The starting design was a nanobody modelled against a CBS domain-containing protein from Oscillospiraceae.

Target sequence: MKVRDIMTNPAISVTGEDTVCEAARVMQAHNIGALPVVSEKNTVDGIVTDRDIVLRTVSRGKDACEMKVKDIMTTEVEKITPDTDIKDAVKRLGTDKIRRVPVIEKNELVGMLSIGDIATQSGFNAEIAEAICEISK

Starting nanobody: QVQLVESGGGLVQAGGSLRLSCAASRSVLRLYDVGWYRQAPGKQRELVADILNNGVTYYADSVKGRFTIARDNAKNTAYLQMNSLKPEDTAVYYCNADYMLADNGLLWGQGTQVTVSS

Predicted structure:
């Protein structure tokens, strides 16, 4: 089973020029806590999380509607391909201690893979348990 | 397990300078946002400065123009250059590193004492 078989697509994304409050609205509308940040060419520039919003805007008394996503996003991110085997992807999520990762093909964002996406599939319970343990450490 | 080790604290006269270092035990600091916090006796710990994974910096108003944060990912180390020190800067300084994509990615150093005499 490959990442392409279970990944979330089309990926919900924002751009670096979007305001932080626009990103928060997208998170709310889709019930997600992390968004890939893409260029006009659909290449991944980074990831922004709800924790970034709390720690880089709200906690500092800044107006999220006046800040841009590129000002708070993480630019050094791990990426995977749609051809990555799911067991390897789960291990990578655990090793990196993350719950989701952007899926890239030919330098373009094609989806997102989360622990939750894998958890809805039969046959990966042991791998998911190990990954959740590593994430929580 | 990534561990953080601070160094460079000490006693200095007002107007002087110190450079604090925060070294990570593994070559992964490039993934982290790095911050410096300080805590004076009887006060809350406060953010002094940070430098994000993307290179963006922030400084508390009380240190703007006097302190500079930098990172050297090749040396797996971050720095806080503290110039024009005042007695009010006296505190224990803590480095932290935060891998924002991880659920449990926040690490703290043990702290280093900075004492500024008048």
């Amino acid at each position: 089973m490959k990442v392409r078989d279970i990944m979330t697509n089309p990926a919900i994304s924002v751009t670096g020029e979007d305001t932080v409050c626009e990103a928060a609205r997208v998170m709310q509308a889709h019930n997600i806590g992390a968004l890939p940040v893409v260029s006009e060419k659909n290449t991944v520039d980074g990831i922004v999380t709800d924790r970034d919003i709390v720690l880089r805007t709200v906690s500092r008394g800044k107006d999220a509607c006046e800040m841009k996503v590129k000002d708070i996003m993480t630019t050094e991110v791990e990426k995977i391909t749609p051809d990555t085997d799911i067991k390897d992807a789960v291990k990578r999520l655990g090793t990196d201690k993350i719950r989701r990762v952007p899926v890239i093909e030919k330098n373009e964002l094609v989806g997102m893979l989360s622990i939750g996406d894998i958890a809805t599939q039969s046959g990966f319970n042991a791998e998911i348990a190990e990954a959740i343990c590593e994430i929580s450490k | 397990q990534v561990q953080l080790v601070e160094s460079g604290g000490g006693l200095v006269q007002a107007g002087g300078s110190l450079r604090l270092s925060c070294a990570a035990s593994r070559s992964v600091l490039r993934l982290y946002d790095v911050g410096w916090y300080r805590q004076a006796p009887g006060k809350q710990r406060e953010l002094v400065a940070d430098i994000l994974n993307n290179g963006v910096t922030y400084y508390a108003d009380s240190v703007k123009g006097r302190f500079t944060i930098a990172r050297d990912n090749a040396k797996n180390t971050a720095y806080l250059q503290m110039n024009s020190l005042k007695p009010e800067d006296t505190a224990v300084y803590y480095c932290n590193a935060d891998y924002m994509l991880a659920d449990n990615g926040l690490l703290w150093g043990q702290g280093t004492q900075v004492t500024v005499s008048s």

Residues are numbered sequentially along each chain, not by an antibody scheme. The nanobody's CDR2 lay against target Arg56, Arg60 and the stretch from Met73 to Glu76, while CDR1 formed salt bridges with target Arg56 and Glu76. CDR3 reached from the target helix bearing Arg51 to the loop from Lys97 to Arg99. All structures and binding effects here are computed predictions, presumably sensible but never measured.

## Mutant 1

D50Q, N53E and Y99E together were predicted to weaken binding relative to the start. Binder Asp50 had paired with target Arg56 and Arg60, binder Asn53 had hydrogen-bonded to target Thr75 and Glu76, and binder Tyr99 had rested on target Ile98. The mutant could not be placed reliably, but lost salt bridges and repulsion from target Glu76 were plausible costs.

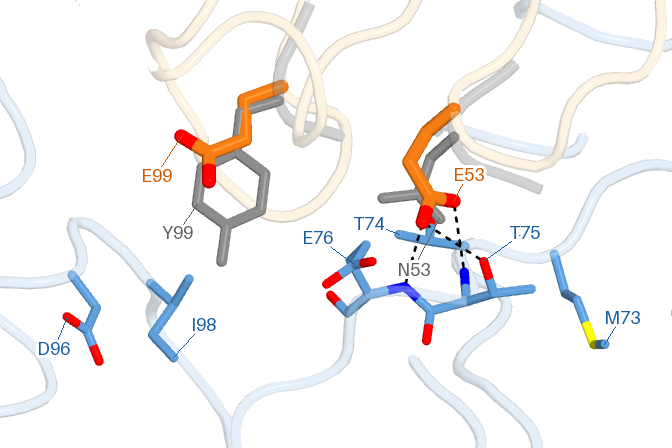
N53E and Y99E near target Thr75, Glu76 and Ile98, with old side chains gray, new ones orange and target residues blue. Dashes in these pictures mark polar contacts in a single prediction; the text goes by what most predictions agree on, which may be fewer bonds.

## Mutant 2

Predicted affinity decreased with D50R, V56F and Y58R in CDR2. Binder Val56 had grazed target Asp71, and binder Asp50 and Tyr58 had both met target Arg60. No dependable pose emerged; two new arginines probably suited this positive patch poorly.

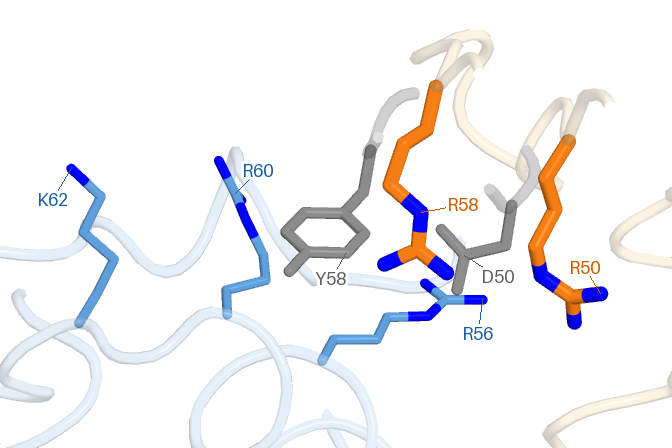
Y58R and D50R near target Arg56, Arg60 and Lys62.

## Mutant 3

With D98Y and D103W, predicted binding was reduced. These CDR3 aspartates had formed salt bridges with target Arg51 and Arg99, respectively. The new geometry was uncertain, but neutral aromatic rings could not supply that charge pairing.

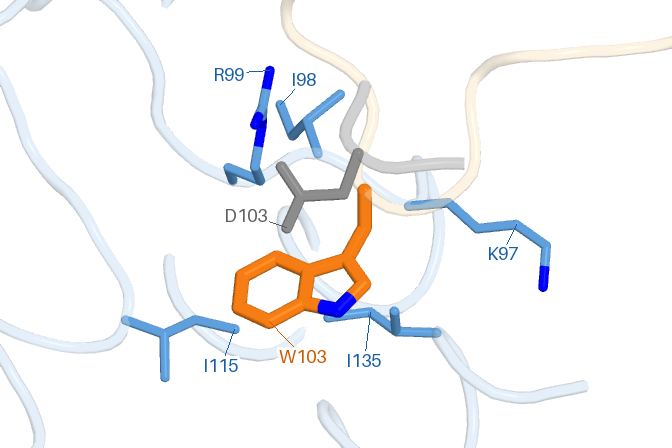
D103W near target Lys97, Arg99 and Ile135.

## Mutant 4

R30Y, D50Q and M100H lowered predicted affinity. The first two removed charges that had paired with target Glu76, Arg56 and Arg60, while the third replaced a methionine nestled against target Arg51, Asp52 and Leu55. The complex was poorly defined, and no single substitution could be blamed.

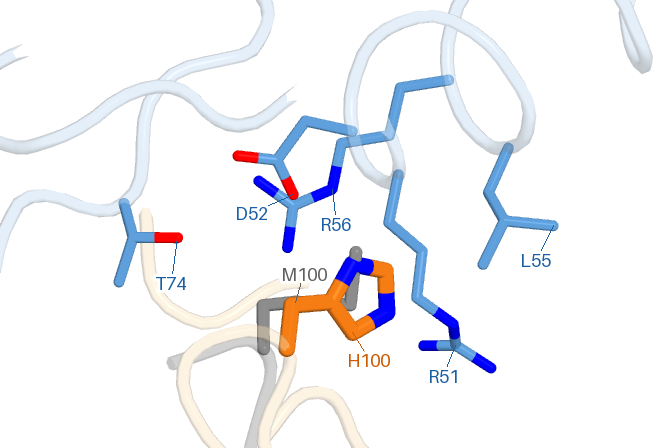
M100H near target Arg51, Asp52 and Leu55.

## Mutant 5

D33N and N54S were predicted to strengthen binding, and this mutant became the current lead. In CDR1, Asp33 had paired with target Arg56 but sat near the like charge of target Asp52. Neutral Asn33 only brushed both, so relief from repulsion may have outweighed the lost salt bridge. Binder Ser54 stayed against target Thr75 but lacked asparagine's hydrogen bond to the target Met73 backbone.

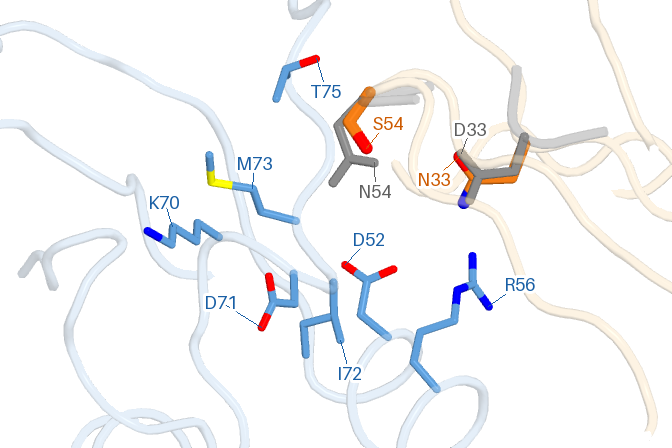
N54S and D33N near target Asp52, Arg56, Met73 and Thr75.

## Mutant 6

D98L and L101D sharply reduced predicted binding relative to the current lead. Binder Asp98 had paired with target Arg51, and binder Leu101 had lain against target Ile47 and Val77. Although no pose was trustworthy, both looked mismatched: a hydrocarbon replaced a salt bridge, and a charge replaced a hydrophobic contact.

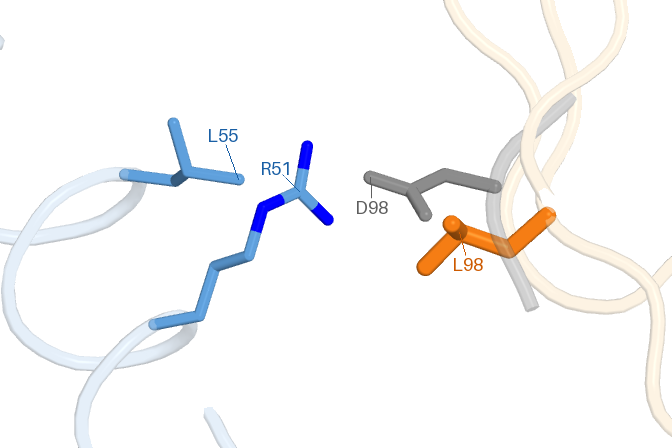
D98L, overlaid on the earlier design's pose, near target Arg51 and Leu55.

## Mutant 7

Predicted affinity increased greatly with L31H and S54N, and both were carried forward alongside D33N. The binder's restored Asn54 hydrogen-bonded to the target backbone at Lys70 and Met73, presumably because its amide reached farther than serine's hydroxyl. In CDR1, Leu31 had leaned on target Glu76, whereas His31 only skimmed target Thr74 and Glu76. The hydrogen bonds offered the clearer explanation, but neither substitution was tested alone.

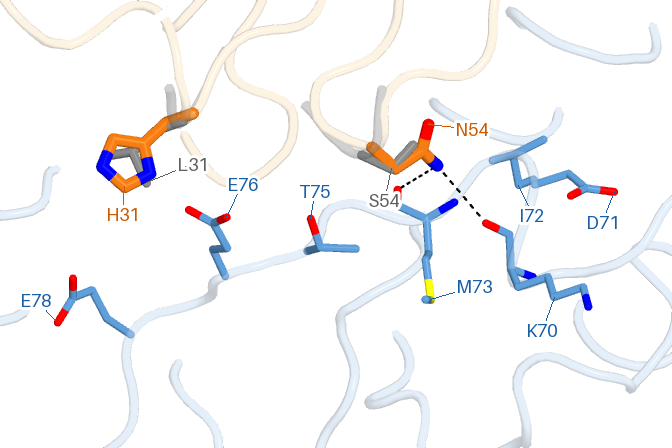
S54N and L31H near target Lys70, Met73, Thr75 and Glu76.

## Mutant 8

Y99S and M100S were predicted to weaken binding greatly. In CDR3, Ser99 lost tyrosine's contact with target Ile98, and Ser100 exchanged methionine's packing for hydrogen bonds to target Asp52 and Thr74. Binder Asp98 also switched from target Arg51 to Arg56. In this arrangement, the polar contacts apparently did not repay the lost packing.

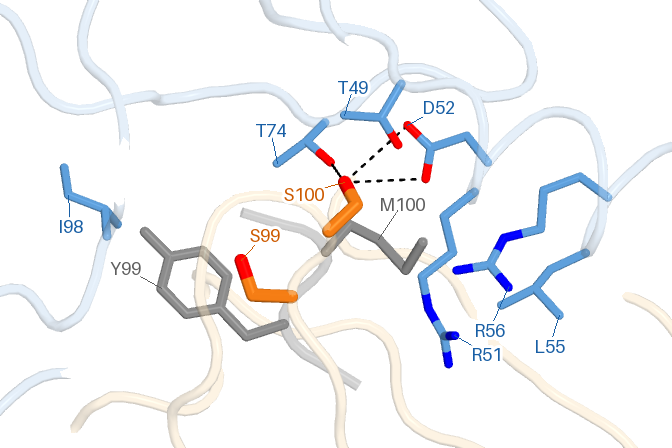
M100S and Y99S near target Asp52, Thr74 and Ile98.

## Mutant 9

With N33S, D98E and M100S, predicted affinity decreased steeply. Binder Ser33 gained a hydrogen bond to target Arg56, and binder Glu98 preserved the salt bridge with target Arg51. Binder Ser100 again bonded to target Asp52 and Thr74, leaving the loss of methionine's packing as a likely cost.

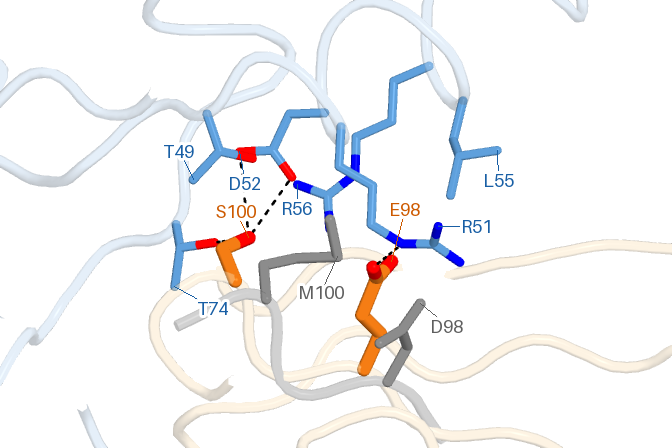
M100S and D98E near target Arg51, Asp52, Leu55 and Thr74.

## Mutant 10

V28W and M100S left predicted binding much reduced. Neither valine nor tryptophan at CDR1 position 28 made lasting contact with the target. As in the previous two mutants, binder Ser100 bonded to target Asp52 and Thr74 while binder Leu101 lost its hold on that threonine, suggesting the same unfavorable trade.

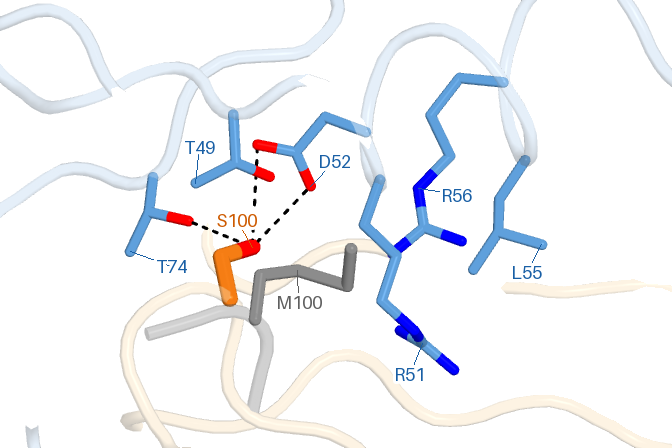
M100S near target Asp52, Leu55 and Thr74.

## Mutant 11

D103E and L106N in CDR3 were predicted to weaken binding. Binder Glu103 kept the salt bridge with target Arg99 but lost aspartate's packing against target Ile135, while binder position 106 stayed at the fringe of target Arg51. The longer acid may have fitted less well despite its conserved charge.

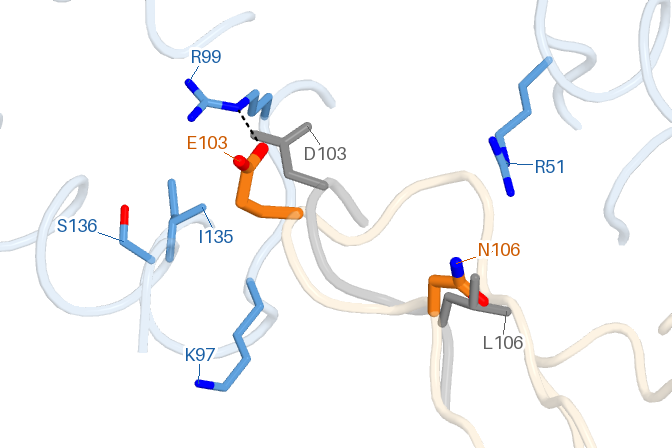
D103E and L106N near target Arg51, Arg99 and Ile135.

## Mutant 12

Predicted binding was greatly reduced by N53R and Y99F. Binder Asn53 had fitted against target Thr74 and hydrogen-bonded to target Thr75, and binder Tyr99 had contacted target Ile98. The mutant's placement was unresolved. Since phenylalanine retained the ring, the long arginine in a compact polar site seemed the likelier cause.

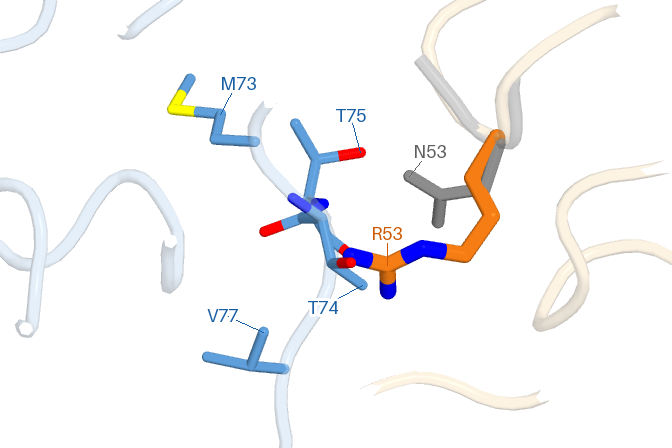
N53R, overlaid on the earlier design's pose, near target Thr74 and Thr75.

## Mutant 13

V28W, Y99S and M100S together improved predicted binding, and all three entered the current lead. Replacing methionine this time, binder Ser100 sat against target Thr49 and Arg51 and hydrogen-bonded to target Asp52 and, through its own backbone, to target Arg100. Binder Ser99 gave up target Ile98, but CDR1 gained contacts: Leu29 met target Lys97, and His31 bonded to the target backbone at Asp96 and Lys97. Binder Leu101 left target Val77, and the salt bridge of binder Asp103 moved from target Arg99 to Arg100.

The two serines may have let the loops settle differently. Yet they had fared badly without V28W, and binder Trp28 still had no stable target contact, so the contacts did not explain its contribution.

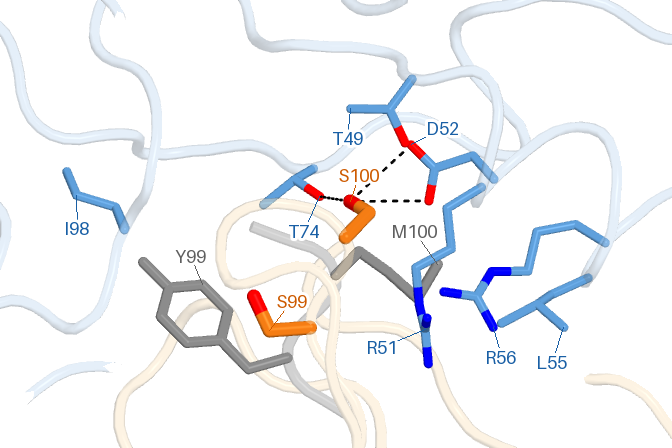
M100S and Y99S near target Thr49, Arg51, Asp52 and Ile98.

## Mutant 14

Y32T and Y58R caused a large decrease in predicted affinity. Binder Tyr32 had lightly touched target Lys97, and binder Tyr58 had lain against target Arg60. No reliable pose was found, but Arg58 may have been repelled there, as in mutant 2.

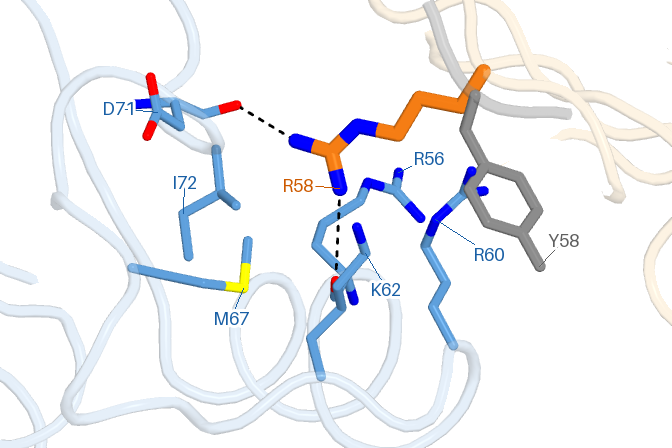
Y58R near target Arg56, Arg60 and Lys62.

## Mutant 15

L52D and D103T were predicted to weaken binding markedly. Binder Leu52 had rested on target Arg56, and binder Asp103 had engaged target Arg99 and Arg100. The new contacts were uncertain, but the substitutions removed nonpolar surface and a charge, both probably useful against these arginines.

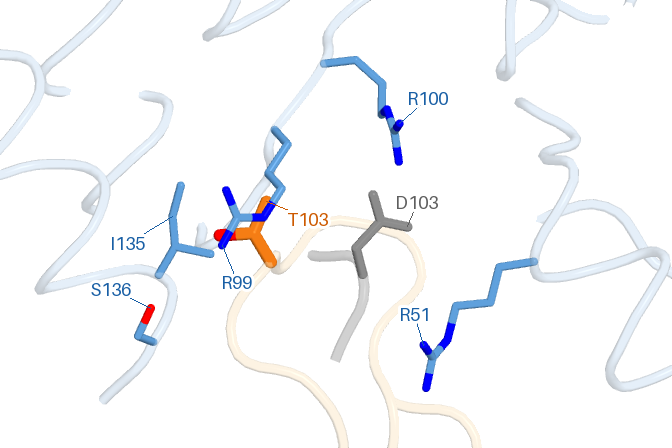
D103T, overlaid on the earlier design's pose, near target Arg99 and Arg100.

## Mutant 16

With S99E and S100Q, predicted binding was sharply reduced. Binder Ser99 had only grazed target Arg51, whereas binder Ser100 had fitted closely beside target Thr49, Arg51 and Asp52. Larger side chains may have disrupted this fit, though there was no dependable structure to show it.

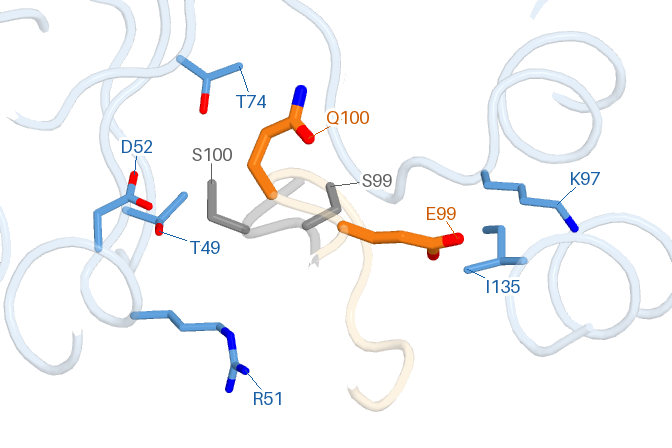
S100Q and S99E near target Thr49, Arg51 and Asp52.

## Mutant 17

Predicted affinity decreased greatly with N33D and N53E. Binder Asn33 had brushed target Arg56, and binder Asn53 had contacted target Thr74 and bonded to the Thr75 backbone. The pose was uncertain, but acids near target Asp52 and Glu76 plausibly introduced repulsion, consistent with mutants 1 and 5.

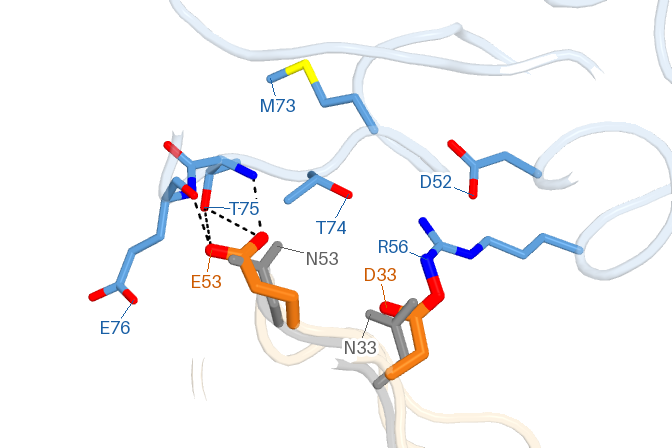
N53E and N33D near target Asp52, Arg56, Thr75 and Glu76.

## The final design and the target's preferences

Mutant 13 was the best design overall, with a confidently modelled interface and far stronger predicted binding than the start. It carried V28W, L31H, D33N, Y99S and M100S.

Final nanobody: QVQLVESGGGLVQAGGSLRLSCAASRSWLRHYNVGWYRQAPGKQRELVADILNNGVTYYADSVKGRFTIARDNAKNTAYLQMNSLKPEDTAVYYCNADSSLADNGLLWGQGTQVTVSS

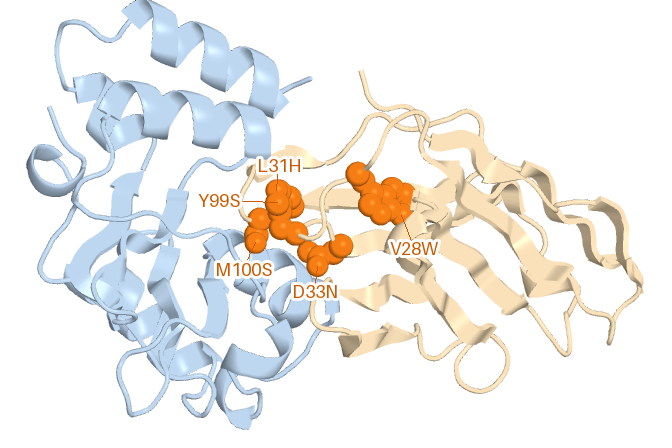
The final complex, with the target pale blue, the binder pale orange and side chains that differ from the start as orange spheres.

The predictions favored a binder that answered the target's arginines with acids: Asp50 for target Arg60, Asp98 for target Arg51 and Arg56, and Asp103 for target Arg100. Binder Arg30 supplied the opposite pairing with target Glu76. The binder's polar His31, Asn53 and Asn54 bonded to the target backbone, while its Leu52, Tyr58 and Leu101 provided hydrophobic or aromatic packing. Serines at binder positions 99 and 100 were favored only together and with Trp28; otherwise, designs keeping tyrosine and methionine fared better.

Because substitutions came in groups, rules for single positions remained inferences. Within that limit, the predictions argued against acids at binder positions 33, 53 and 101, arginine facing target Arg60, long side chains at binder position 53, and removal of the aspartates paired with the target's arginines.